Student: The target is a DUF3349 domain-containing protein from Massilia, possibly just one domain of it: MKQIEEHLMKTVALIKRAYPEGIPNDEYRAVLNILYEHMSDRNLAEVISFFTERDYAFIYNEVLEIGSKESEVKNTQIAMDKLIDAGLPKWIEEG

The starting binder is a nanobody: DVQLVESGGGLVQPGGSLRLSCAASESISSFELIAWYRQGPGEQRELVAVIFSSGTTKYADSVKGRFTISRDNAKNMVYLLMSNLRPEDTAVYYCNRDGEEPWGQGTQVTVSS

The predicted pose of the binder on its target:
């Protein structure tokens, strides 16, 4: 496990609540797009790299490609519902 | 905020074992994660182990296979069982909920011959 900034652990907790078994491949881009609106590129990449145990540089490149039309991202409503149930509105307010 | 109090530290020889305890003032069943951190002399505080409410655990590479994090929701306790201790494990150990202030006083672990 790589180190992560302490202040990002709240975001790790949010994602783990929403996805206790991990993020399904068909919801992955939706999660990135939703969180992209609320955090820096570097912070988002760090959290996702920690959560998925994937290489930071690959995740960072995926984050930089955010900007795709919402209509091209599958399961956005499913991912949004899970994140809301996990506390996304409160997380946004506190952030 | 929940108070988390660390205990169980001490002086041990290389190769020895210790179990650290983290006592919570409130129920830990609602905590999505609890983590152990450590800070060695002149070093930044580093993440050692995480336990999620699901029971999933993650470990720093430097401690994998030697340390075990566990939780007891009924007792509001989190533990860190440390085995095969090395001098580089010398640090103040903290438990914390998701990186939030405030941090406890920690418990000192010293591994020395």
């Amino acid at each position: 496990m790589k180190q992560i900034e302490e202040h990002l652990m709240k975001t790790v907790a949010l994602i783990k609540r929403a996805y206790p078994e991990g993020i399904p491949n068909d919801e992955y881009r939706a999660v990135l797009n939703i969180l992209y609106e609320h955090m820096s590129d570097r912070n988002l990449a760090e959290v996702i790299s920690f959560f998925t145990e994937r290489d930071y540089a690959f995740i960072y490149n995926e984050v930089l490609e955010i900007g795709s039309k919402e209509s091209e991202v599958k399961n956005t409503q499913i991912a949004m519902d899970k994140l809301i149930d996990a506390g996304l509105p409160k997380w946004i307010e506190e952030g | 905020d929940v108070q988390l109090v660390e205990s169980g530290g001490g002086l041990v020889q290389p190769g020895g074992s210790l179990r650290l305890s983290c006592a919570a003032s409130e129920s830990i069943s609602s905590f999505e994660l609890i983590a152990w951190y450590r800070q060695g002399p002149g070093e930044q505080r580093e993440l050692v182990a995480v336990i999620f409410s699901s029971g999933t655990t993650k470990y720093a590479d430097s401690v994998k296979g030697r340390f075990t994090i566990s939780r007891d929701n009924a007792k509001n306790m989190v533990y860190l069982l440390m085995s095969n201790l090395r001098p580089e494990d010398t640090a103040v150990y903290y438990c914390n909920r998701d990186g939030e202030e405030p941090w406890g006083q920690g418990t000192q672990v010293t591994v020395s011959s």

Where do they meet?

Tutor: Mainly along a target helix carrying E6, M9, K10, V12, A13, K16 and R17, with the target's N-terminus, F50 and E53 alongside. The structures and binding effects here are all computational predictions, with no experimental measurement behind them. Numbering runs sequentially along each chain, without an antibody scheme.

The binder's L33, V50 and F52 cover the target's nonpolar M9, V12 and A13. Around them, binder E32 lies against target K16 and R17, and binder D98 and E100 against target K10. The framework joins in too, with R45 forming a salt bridge to target E6. We compare each design with the incumbent, the best one so far.

Student: What does S54T do in the binder's CDR2?

Tutor: It is predicted to strengthen binding. The serine only grazes target K16, whereas threonine packs against it. Threonine keeps the hydroxyl and adds a methyl group, which plausibly suits the nonpolar stretch of the lysine side chain. This design becomes the incumbent.

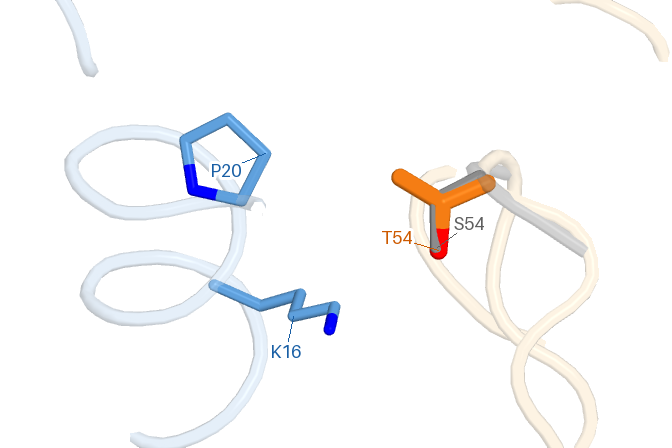
S54T near target K16 and P20, with the old side chain in gray, the new one in orange and target residues in blue. These views use one predicted model apiece and draw its polar contacts as dashes; a bond that most other predictions lack is treated as absent in the text.

Student: And A35V, in CDR1?

Tutor: That design ranks worse. Valine, like alanine, makes only glancing contact with target M9, so the extra bulk buys nothing. Meanwhile binder V50 loses its packing on M9, and T54 its packing on target K16. The branched side chain may be nudging its neighbors out of place. A35 stays.

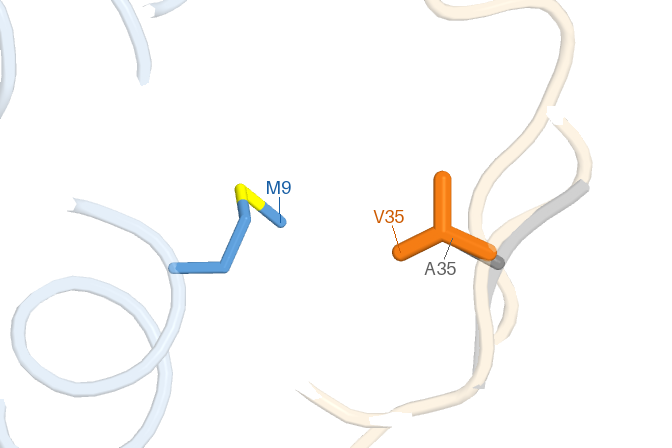
A35V beside target M9.

Student: What about T56R, in CDR2?

Tutor: Predicted binding is much weaker. The threonine just brushes target K16, and with arginine the model cannot place the binder reliably. There are no new contacts to interpret, but a long, positively charged side chain near a lysine could well be repelled. We keep T56.

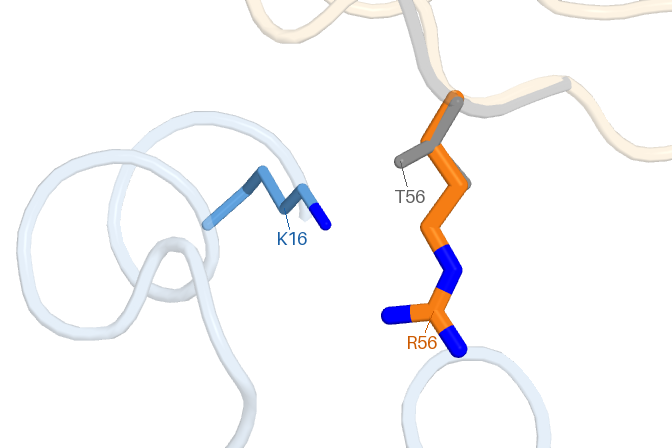
T56R laid onto the earlier design's pose, with target K16.

Student: How does L33Y fare in CDR1?

Tutor: It is far less likely to bind, by the model. Leucine rests on target M9, V12 and A13, in the middle of the nonpolar patch, and the tyrosine design has no dependable pose. A rigid ring tipped with a hydroxyl is probably a poor fit so close to the helix. The incumbent stands.

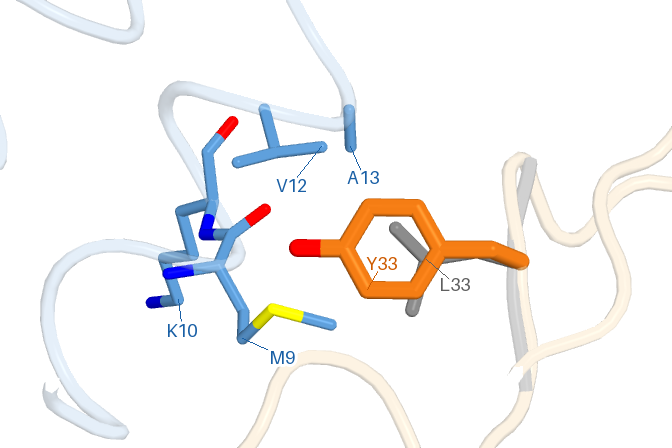
L33Y laid onto the earlier design's pose, with target M9, K10, V12 and A13.

Student: What happens with F52L, in CDR2?

Tutor: It ranks far worse. Phenylalanine lies across target V12 and K16, while leucine leaves the pose uncertain. Both are hydrophobic, so that property alone seems insufficient. The broad, flat ring may span those two residues in a way the smaller side chain cannot. F52 remains.

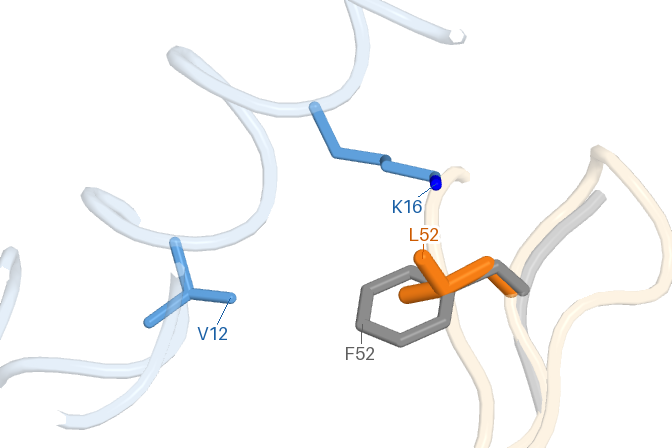
F52L laid onto the earlier design's pose, with target V12 and K16.

Student: What is the effect of E100R, in CDR3?

Tutor: The swap is predicted to weaken binding greatly. The glutamate both packs against target K10 and forms a salt bridge with it. With arginine, no trustworthy pose emerges. Reversing the charge presumably turns an attraction into a repulsion, and the swap is dropped.

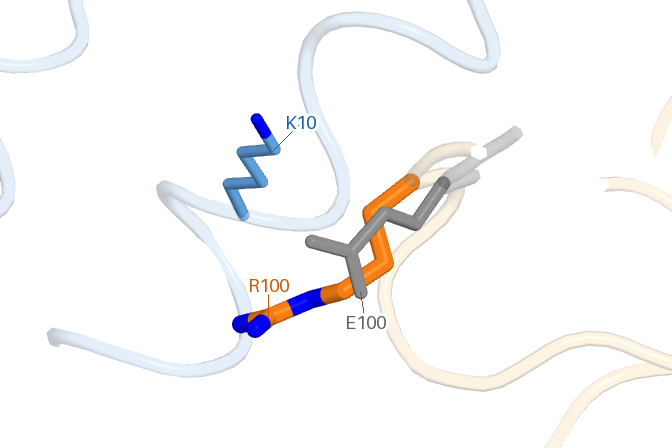
E100R beside target K10.

Student: And E100L at the same position?

Tutor: It is far inferior by the score, again without a reliable pose. Leucine could in principle pack along target K10, and it brings no positive charge, but it cannot make the salt bridge. Taken together, the two swaps suggest that losing the acid is costly in itself. E100 stays.

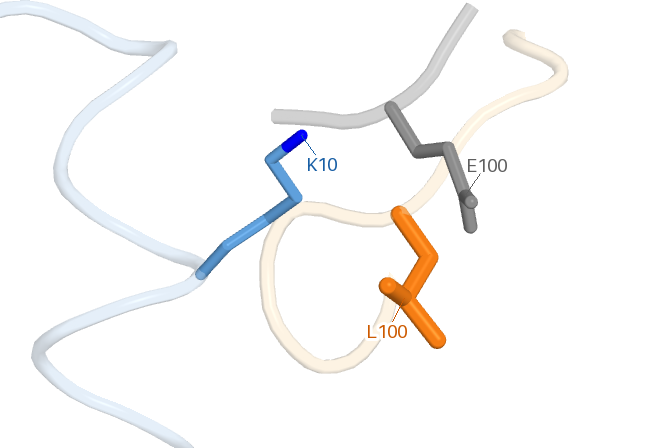
E100L beside target K10.

Student: What comes of F52Y?

Tutor: Predicted binding is far weaker. The binder adopts a different pose, and instead of covering target V12 and K16, the tyrosine packs against target D55 and hydrogen-bonds to it and to the backbone of target A57. Those bonds belong to a poorer arrangement overall. Since tyrosine keeps the ring, its hydroxyl seems unwelcome at the original site. We keep phenylalanine.

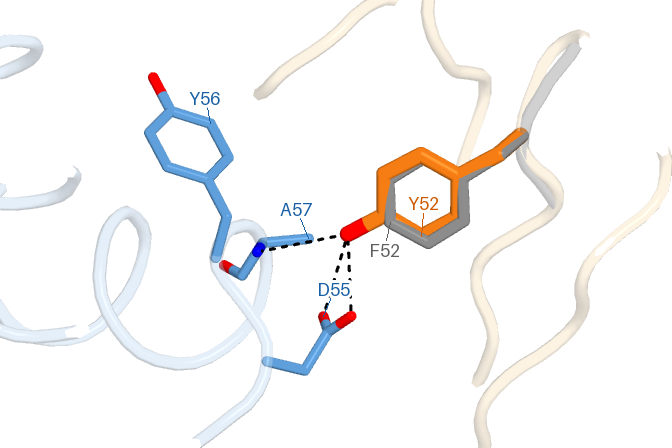
F52Y with target D55, Y56 and A57, the old binder laid onto the new pose.

Student: How about L33S?

Tutor: The model makes that design much less likely to bind. Leucine's contacts with target M9, V12 and A13 give way to an unresolved pose. Small, polar serine would probably leave that patch poorly covered. Given the tyrosine result, the position appears to need a nonpolar side chain of about leucine's size, so L33 stays.

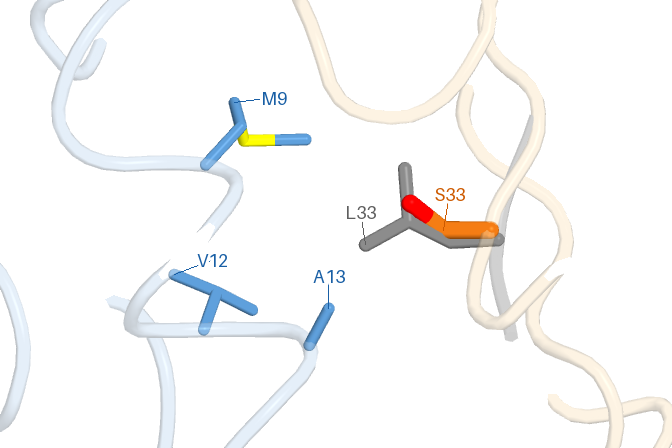
L33S laid onto the earlier design's pose, with target M9, V12 and A13.

Student: What does S53R do, in the binder's CDR2?

Tutor: It ranks far better. Neither the serine nor the arginine makes a persistent contact with the target, so the contacts don't explain the gain. An effect on the loop's shape or on longer-range electrostatics is conceivable, but that is speculation. The new incumbent carries S53R/S54T.

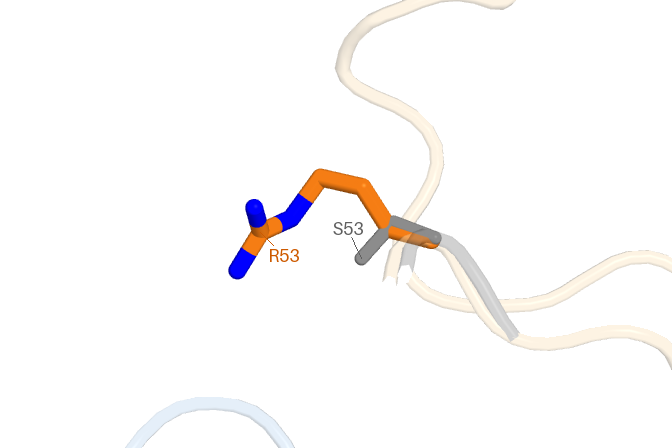
S53R, with no target residue close enough to be drawn.

Student: And G99R, in CDR3?

Tutor: It is predicted to weaken binding sharply. Glycine makes only faint contact with target E6 and M9, and the arginine design has no dependable pose. One might expect arginine to pair with E6, but there may be no room for it, or the loop may need a backbone shape that favors glycine. G99 is retained.

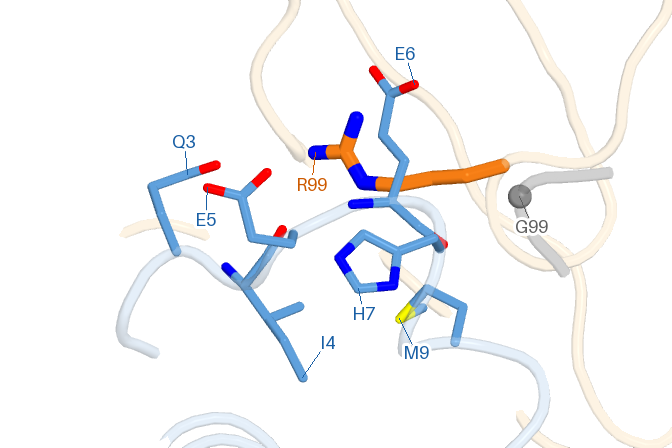
G99R laid onto the earlier design's pose, with target Q3, I4, E5, E6, H7 and M9.

Student: What about its neighbor, with D98S?

Tutor: By the score, it is far inferior to the incumbent. The aspartate packs against target M9 and K10, and its backbone hydrogen-bonds to the backbone of K10. With serine, the binder's placement becomes uncertain. Serine has the same backbone atoms, so the side chain likely matters, whether for its packing, its negative charge near the lysine or its support of the loop. D98 stays.

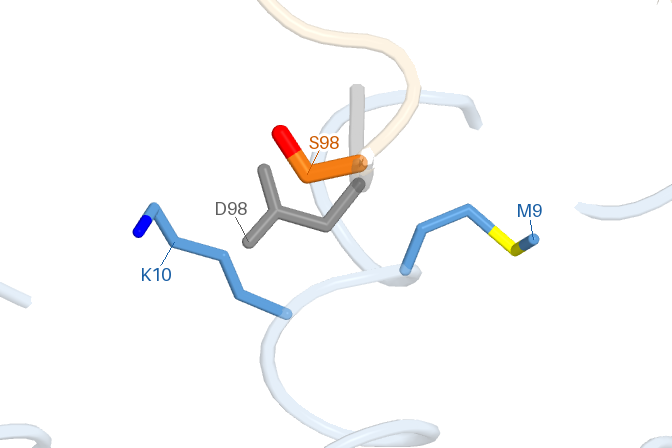
D98S laid onto the earlier design's pose, with target M9 and K10.

Student: How does F52Q compare?

Tutor: It ranks much worse. The ring packs on target V12 and K16, but with glutamine the model cannot settle on a pose. Glutamine could in principle hydrogen-bond to a lysine, but a flexible, polar side chain seems a poor cover for valine. The incumbent is unchanged.

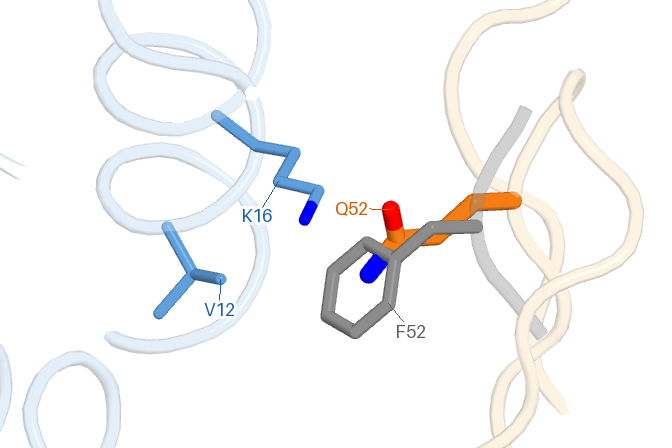
F52Q beside target V12 and K16.

Student: What happens with E32I, in CDR1?

Tutor: Predicted binding is weaker. In the incumbent, the glutamate packs against target A13, K16 and R17 and forms a salt bridge with R17. The isoleucine design sits differently, with the new side chain against target P89, I92 and E93, near the C-terminus. This suggests that the acid helps hold the binder at the basic end of the helix. We keep E32.

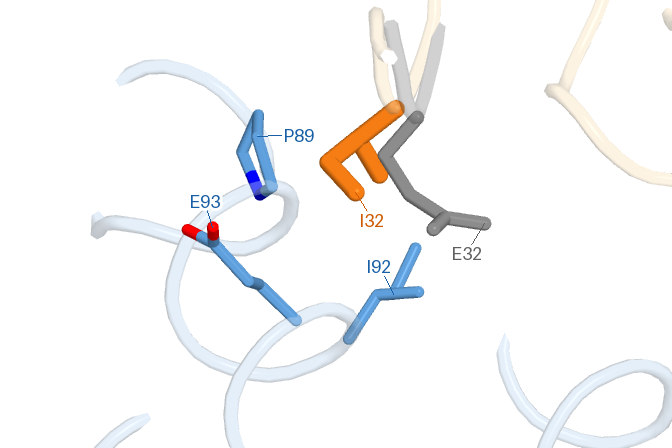
E32I with target P89, I92 and E93, the old binder laid onto the new pose.

Student: And V50L, in the binder's CDR2?

Tutor: That design is far less likely to bind, by the model. Valine packs against target M9, but leucine holds no consistent contact with the target. The losses spread: binder L33 comes off target A13, binder K58 off target F50, and binder D98 off target M9. One extra carbon and a shifted branch point appear enough to unseat the interface. V50 remains.

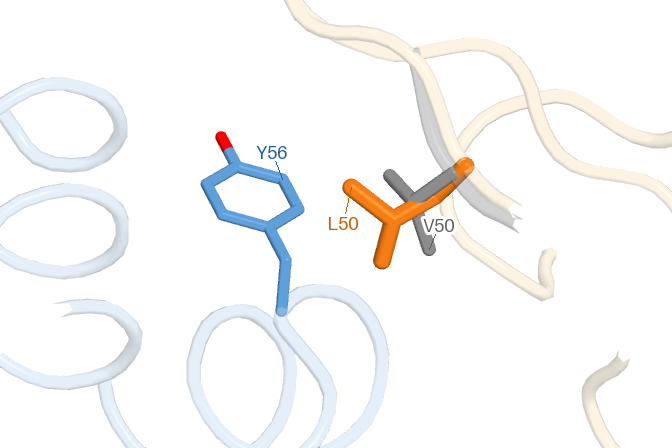
V50L with target Y56, the old binder laid onto the new pose.

Student: What does A35P do?

Tutor: It ranks far worse. Proline does pack against target M9, which alanine hardly reaches. Binder Y37 also gains packing on M9 and a hydrogen bond to the backbone of target I4, and binder R45 gains packing on target E6. But three contacts go: binder E32 with target A13, binder V50 with target M9, and binder F52 with target V12.

The binder seems to trade its hold on the middle of the helix for contacts nearer the N-terminus. Proline may also distort the strand, since it lacks a backbone NH. Both valine and proline here cost V50 its contact with M9, and alanine stays.

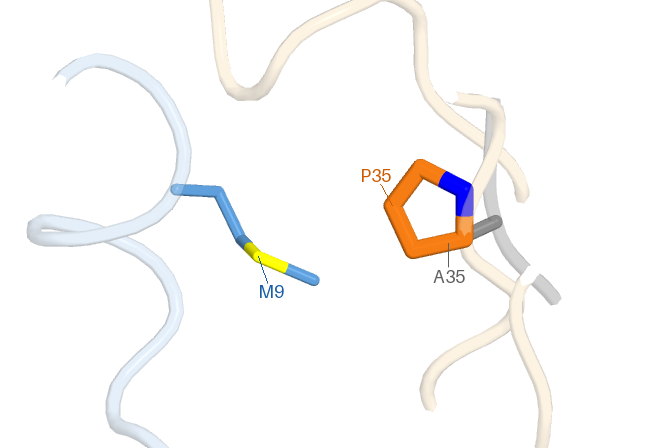
A35P beside target M9.

Student: How does F52M fare?

Tutor: Predicted binding is much weaker. Where phenylalanine rests on target V12 and K16, methionine leaves the binder without a reliable pose. It is nonpolar and nearly as large, but flexible rather than flat. With leucine, tyrosine and glutamine also ranking far worse, the site seems to call for an aromatic ring without a polar tip. F52 stays.

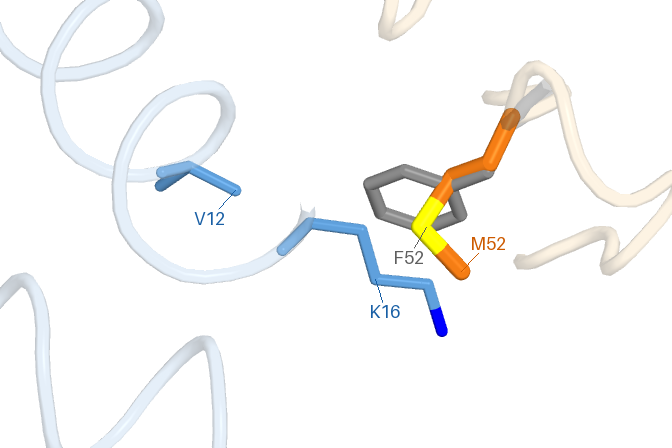
F52M laid onto the earlier design's pose, with target V12 and K16.

Student: Which design comes out best overall?

Tutor: The one with S53R/S54T, which ranks far better than the start and has a confidently predicted interface: DVQLVESGGGLVQPGGSLRLSCAASESISSFELIAWYRQGPGEQRELVAVIFRTGTTKYADSVKGRFTISRDNAKNMVYLLMSNLRPEDTAVYYCNRDGEEPWGQGTQVTVSS

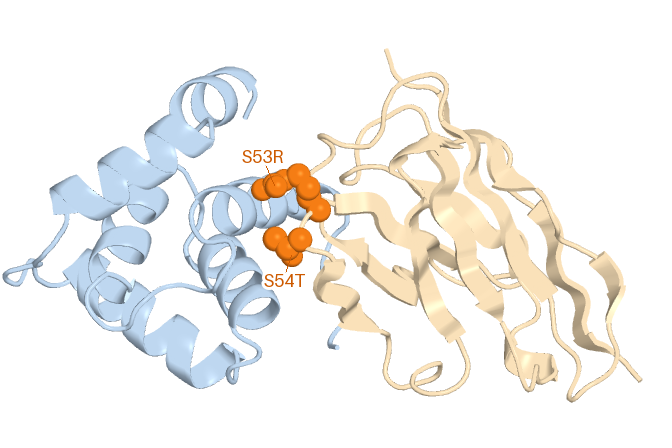
The whole final complex, with the target in pale blue, the binder in pale orange and the side chains that differ from the start as orange spheres.

Student: So what does this target want from a binder?

Tutor: The predictions favor a closely fitted nonpolar center over target M9, V12 and A13. On the binder, that means leucine at 33, valine at 50 and phenylalanine at 52, with small A35 and G99 nearby. Around it, they favor acidic side chains facing the target's basic ones: binder E32 at R17, and binder D98 and E100 at K10. Threonine at binder position 54 adds packing on target K16, and arginine at 53 is favored for reasons the contacts leave open.

The rest of the modelled interface comes from binder Y37, R45 and W103 at target E6, and binder L47, K58, Y59 and D61 around the target's N-terminus, F50 and E53. No swap tests these, so their importance is less certain.

The predictions argue against resizing the central side chains or making them polar, against removing the acids, and against arginine at binder positions 56, 99 and 100. They also give little reason to chase a new contact when it costs the packing along the middle of the helix.